# Nanobody substitutions against a Tumebacillus ACT domain-containing protein

The target was an ACT domain-containing protein from Tumebacillus.

Target sequence: MTHALFICCSNPVQILGPVAMSLTQEGLSMDAMTISQREELAELHLSVTGDEDAVERFRKQLQDVRGVQLATNLSTDEQGWFISSQINEVYA

Starting nanobody, numbered sequentially along the chain: QVQLQESGGGLVQAGGSLRLSCVASGRISPRNLMVWFRQAPGKERKFVAAIRGGSIEYAESVKGRFTISRDNAKNTVHLQMNSLKPEDTAVYYCHSPDGRRFVSYWGKGTQVTVSS

All structures and binding changes described here came from computational predictions, not from measurements.

## Design 1: Y58I

Y58I was predicted to be neutral. The binder's Tyr58, in CDR2, had no consistent contact with the target, so there was little to lose. The isoleucine variant could not be placed reliably, and the starting design remained the running best.

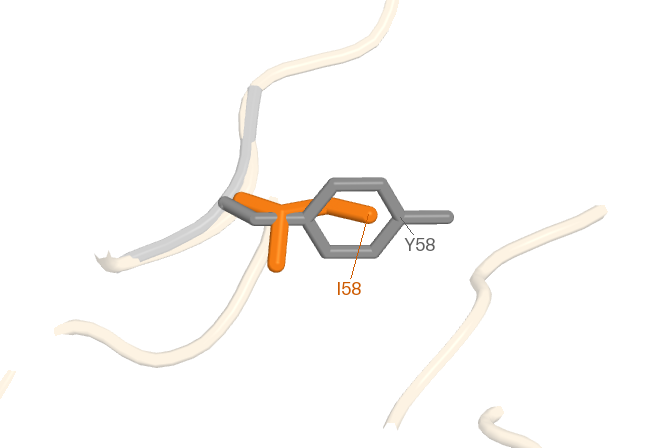
Y58I on the earlier design's pose, in the close-up colours of gray (old side chain), orange (new) and blue (target), though no target residue is near enough to appear. In every panel, a dashed line is a polar contact in that particular model; only those that persist from model to model count as bonds in the text.

## Design 2: R27G, R52M, S104L

R27G, R52M and S104L together left predicted binding about the same. Arg27 in CDR1 had rested against target Glu89, Arg52 in CDR2 had hydrogen-bonded to target Thr76 and the backbone of Asn73 and Leu74, and Ser104 in CDR3 to target Glu43. The new side chains could not make those bonds, but the model was too uncertain to show why this cost nothing. None was kept.

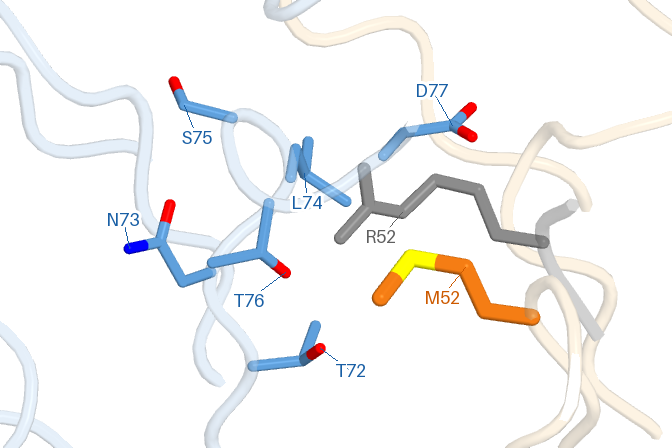
R52M beside target Asn73, Leu74 and Thr76.

## Design 3: E57G, Y58I, F102M

The combination of E57G, Y58I and F102M came out ahead in the prediction and became the running best. Neither CDR2 position held a steady contact before or after. In CDR3, Phe102 had lain against target Thr34 and His45, whereas methionine also reached Ala32, Met33 and Leu46. Its flexibility may have suited these strands, although its contribution was not isolated. The binder shifted, bringing its Trp106 against target Glu43 and breaking its Arg52 bond to Thr76.

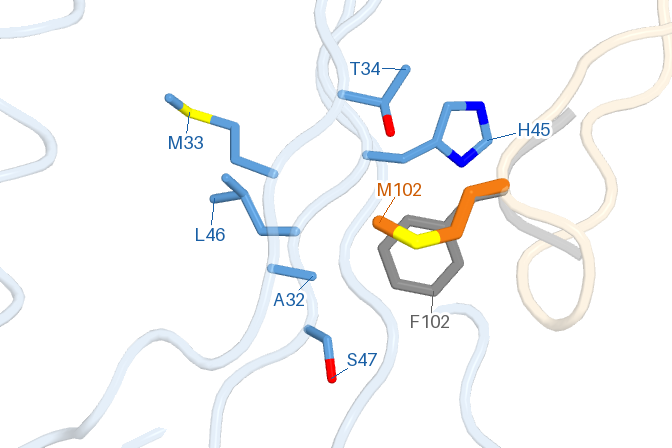
F102M near target Ala32, Met33, Thr34, His45 and Leu46, with the old binder laid onto the new pose.

## Design 4: R52Y, S104T

With R52Y and S104T, the nanobody was a far poorer predicted binder. Arg52 had bonded to the backbone of target Asn73, and Ser104 to target Glu43. A rigid ring or an added methyl group could have disturbed those bonds, but no dependable complex emerged to tell. Both were dropped.

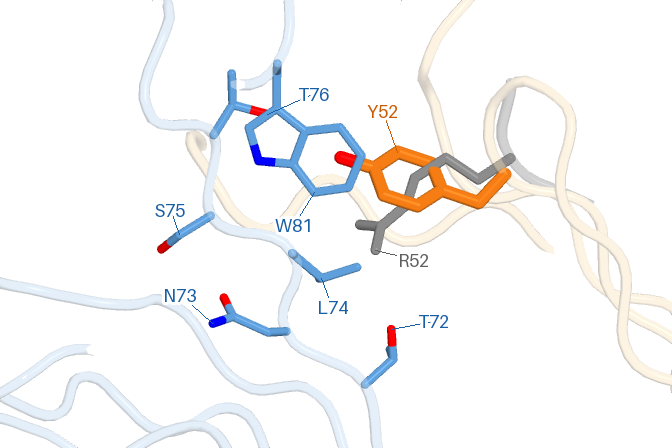
R52Y on the earlier design's pose, near target Thr72, Asn73 and Leu74.

## Design 5: G53H, S104K

G53H with S104K underperformed in silico and was set aside. Gly53 in CDR2 had made no lasting contact. Lysine might seem a natural partner for target Glu43, but it is much longer than the serine that had bonded there. The binding mode was unresolved, and either substitution could have been responsible.

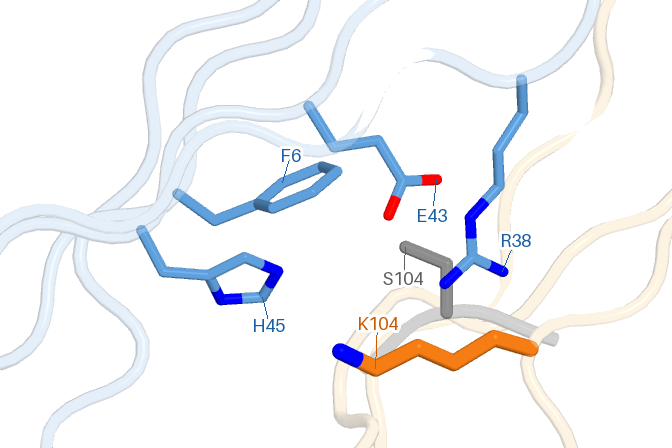
S104K with target Phe6, Arg38, Glu43 and His45.

## Design 6: P30M, G99T

P30M and G99T were predicted to diminish binding and were not retained. Pro30 in CDR1 had no regular target partner, while Gly99 in CDR3 only grazed target Ala4, His45 and Leu74. Proline and glycine both influence loop shape, which may have changed, but there was no trustworthy structure to confirm it.

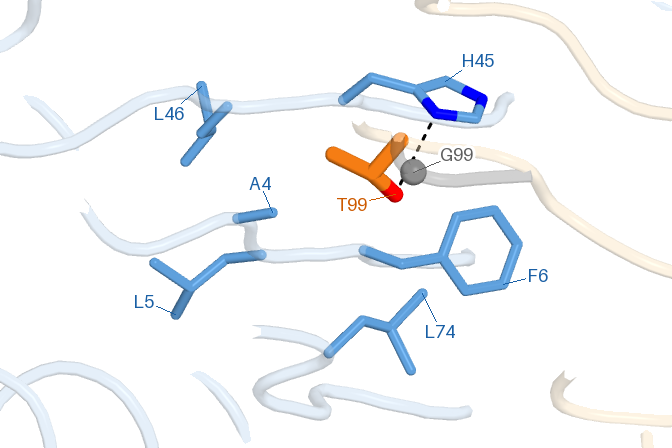
G99T near target Ala4, His45 and Leu74.

## Design 7: S104R

S104R alone came out behind in the prediction, leaving design 3 the running best. The variant had no well-defined position on the target. Offering a positive charge to target Glu43 apparently did not make up for losing serine's short-range hydrogen bond.

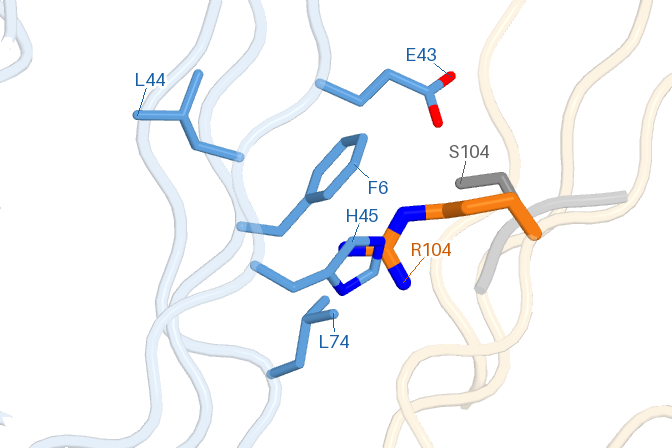
S104R on the earlier design's pose, near target Phe6, Glu43 and His45.

## Design 8: R52K, I56Y

R52K and I56Y were predicted to be beneficial, and both were carried forward. Arg52 had bonded to the backbone of target Asn73; lysine bonded to that of Leu74 and lay against Leu74 and Gln79. Also in CDR2, Ile56 had lacked a stable partner, while tyrosine met target Tyr91. Either the repositioned hydrogen-bond donor or the new aromatic contact could have helped.

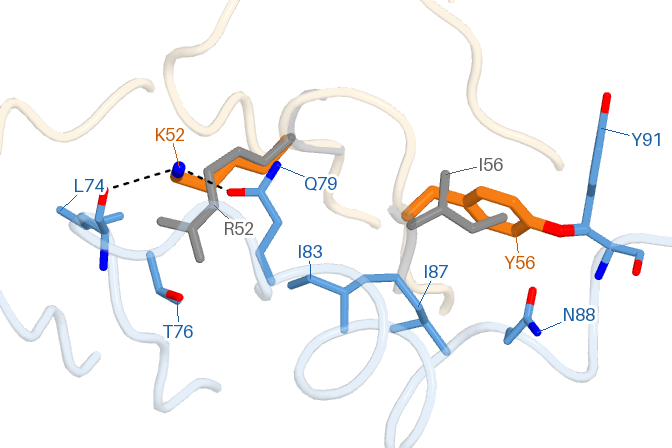
R52K and I56Y near target Leu74, Gln79 and Tyr91, with the old binder laid onto the new pose.

## Design 9: S104N

S104N proved deleterious in the prediction and was discarded. In the running best, Ser104 bonded to both Glu43 and His45 of the target, and asparagine held neither. The binder moved: its Arg31 gained target Asp77, among other new contacts, but its Arg45 lost Glu39 and Gln69, and its His95 lost Phe6. Polarity alone seemed insufficient at position 104.

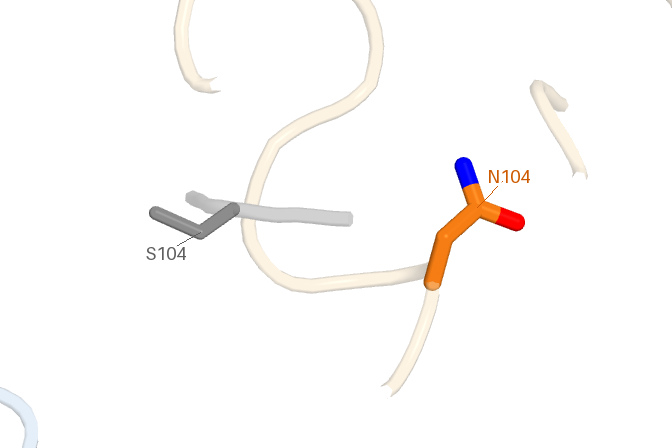
S104N, with the old binder laid onto the new pose and no target residue close enough to draw.

## Design 10: L33I, G57N

The design carrying L33I and G57N was a poorer predicted binder and went no further. Leu33 in CDR1 had sat against target Leu74, whereas isoleucine only brushed Thr72 and Leu74. Asn57 reached target Ile87 and Asn88, where glycine had just skimmed Ile83. The binder's Lys52 traded its packing against Leu74 for contacts with Asn73 and Trp81. Looser packing around Leu74 may have outweighed the gains.

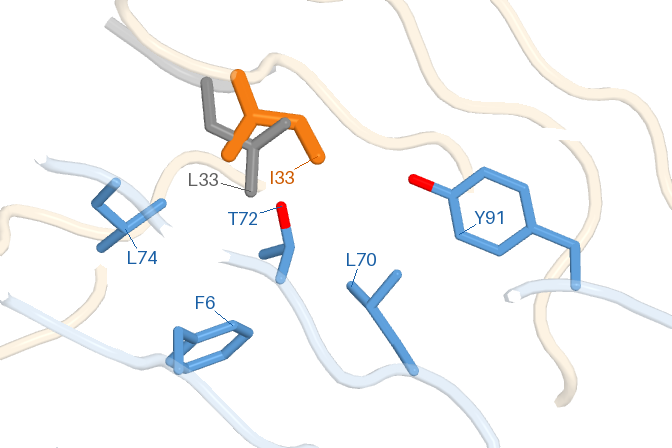
L33I with target Leu70, Thr72 and Leu74.

## Design 11: G54F, Y56D

G54F plus Y56D underperformed in silico, so design 8 stood. Position 54 in CDR2 found no steady partner as either residue. Asp56 gave up tyrosine's contact with target Tyr91 for a glancing one with Phe82, and the binder's Arg45 left Glu39. A small charged group was plausibly a poor match for these aromatics, though G54F may have contributed.

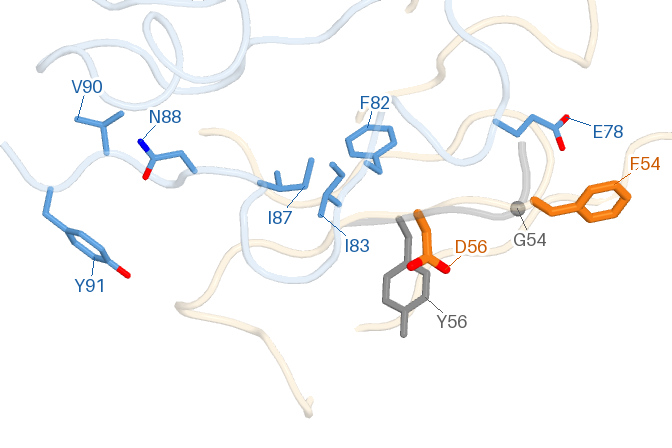
Y56D and G54F near target Phe82, Ile87 and Tyr91.

## Design 12: A50L, Y56M, S104E

A50L, Y56M and S104E came out far behind in the prediction and were not adopted. Ala50 in CDR2 had no persistent contact, but the other substitutions removed the ring that met target Tyr91 and the hydroxyl that bonded to Glu43 and His45. Glu104 may also have been repelled by target Glu43, although no reliable complex was obtained.

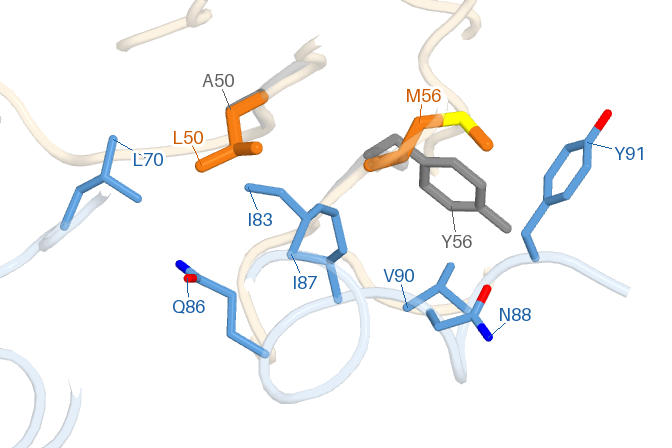
Y56M and A50L on the earlier design's pose, near target Leu70, Ile87 and Tyr91.

## Design 13: P30S, H95I

P30S and H95I were predicted to boost binding and gave the new running best. His95 in CDR3 had touched target Phe6 and hydrogen-bonded to Glu43, yet isoleucine kept neither contact, and position 30 remained without a partner. The binder's Lys52 and Ser55 gained contact with target Trp81. The effect may have been indirect, as the contacts at the substituted positions did not explain it.

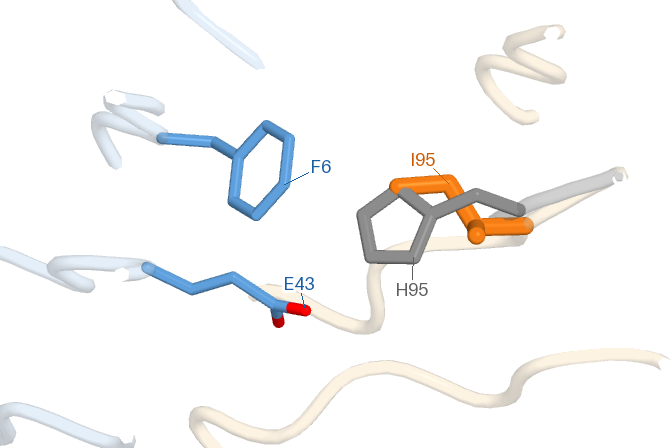
H95I with target Phe6 and Glu43.

## Design 14: N32D, L33T

N32D with L33T outperformed the running best in silico and replaced it. Neither residue at CDR1 position 32 engaged the target consistently. Leu33 had contacted target Thr72, Leu74 and Trp81; the smaller threonine kept Leu74 and picked up Phe82. Framework Gln39 gained a hydrogen bond to target Glu39, although the binder's Lys52 lost a salt bridge to Asp77 and its Glu44 approached the like-charged Glu40. These mixed changes gave no clear cause.

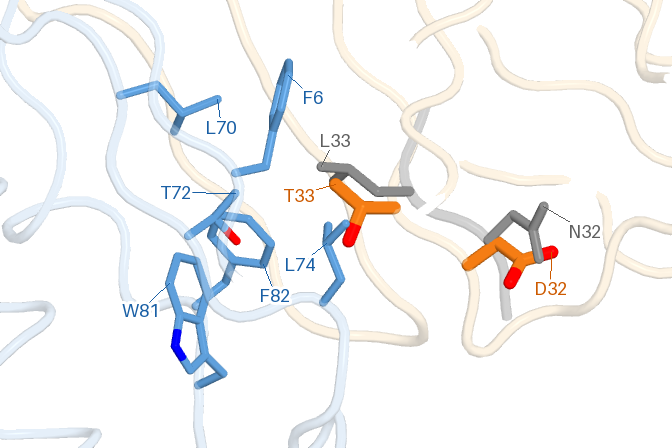
L33T and N32D near target Thr72, Leu74, Trp81 and Phe82.

## Design 15: A50L

A50L by itself made a better predicted binder and was kept. Alanine had by now been touching target Phe82, whereas leucine settled against Leu70 and Thr72, probably covering that strand more fully. As the binder shifted, its Lys52 gained hydrogen bonds to target Thr72 and the Asn73 backbone, while its Val35, Phe47 and Ser55 each gave up some packing. The setback in design 12 therefore probably reflected the accompanying substitutions or the earlier background.

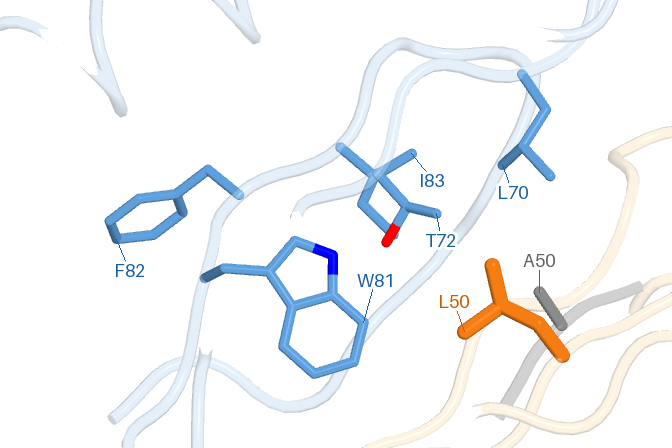
A50L with target Leu70, Thr72 and Phe82.

## Design 16: I58L, P97I

I58L and P97I were predicted to be strongly deleterious and were dropped. Leu58 contacted target Phe82, where isoleucine had only skirted Ile87 and Asn88. Ile97 retained proline's partners, target Phe6 and Leu74, but further along CDR3, Met102 and Val103 lost their backbone bonds to target Thr34 and His45, and Ser104 lost its bond to His45. Proline may have braced the loop, though it was not tested separately.

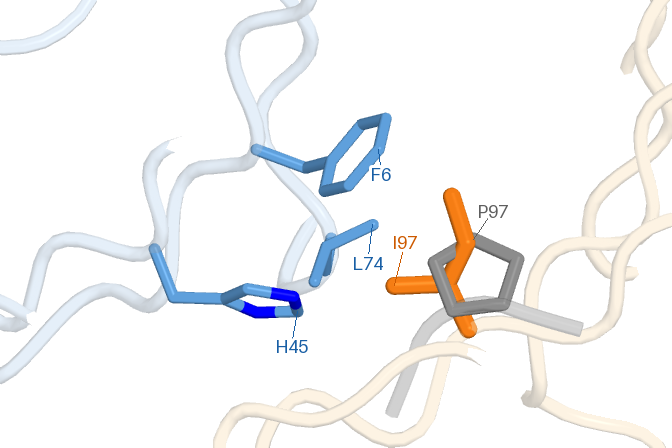
P97I with target Phe6, His45 and Leu74.

## The final design

Design 15 was the best overall, a far better predicted binder than the start, with a confidently modelled interface. It carried P30S, N32D, L33T, A50L, R52K, I56Y, E57G, Y58I, H95I and F102M.

Final sequence: QVQLQESGGGLVQAGGSLRLSCVASGRISSRDTMVWFRQAPGKERKFVALIKGGSYGIAESVKGRFTISRDNAKNTVHLQMNSLKPEDTAVYYCISPDGRRMVSYWGKGTQVTVSS

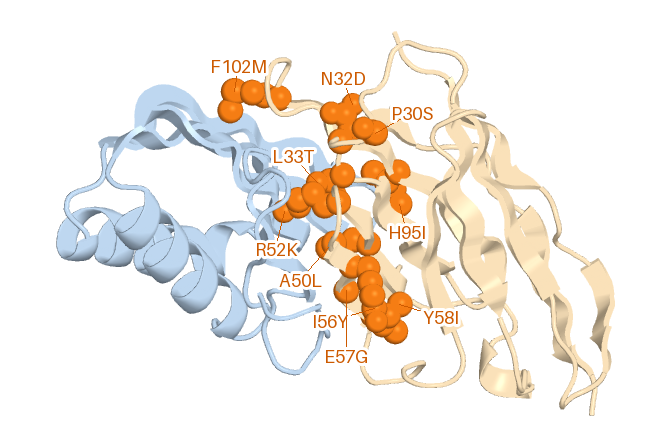
The final complex, with the target pale blue, the binder pale orange and the side chains that differ from the start as orange spheres.

## What this target wants from a binder

The predictions favored a CDR3 held against the target's strands. Pro97 covered target Phe6 and Leu74, flexible Met102 spanned Ala32 to Thr34 along with His45 and Leu46, and the backbone of Met102 and Val103 bonded to Thr34 and His45. Position 104 was best left as a small hydroxyl, serine, bonding to target Glu43 and His45.

Around target Leu70 to Leu74, the models favored hydrophobic leucine at binder position 50, a flexible donor such as lysine at 52, and compact threonine at 33, although only the leucine was tested alone. The framework supplied aromatic surfaces: Phe37 against target Cys8 and Leu41, Phe47 against Leu70, and Trp106 against Arg38, Leu41 and Glu43. Binder Arg45 and Phe47 added backbone bonds to target Gln69.

The predictions argued most directly against arginine or asparagine at position 104, and no replacement there appeared in an improved design. Replacing Pro97, Gly99 or Tyr56, or putting tyrosine at 52, also looked unfavorable, though each was tried only alongside other substitutions.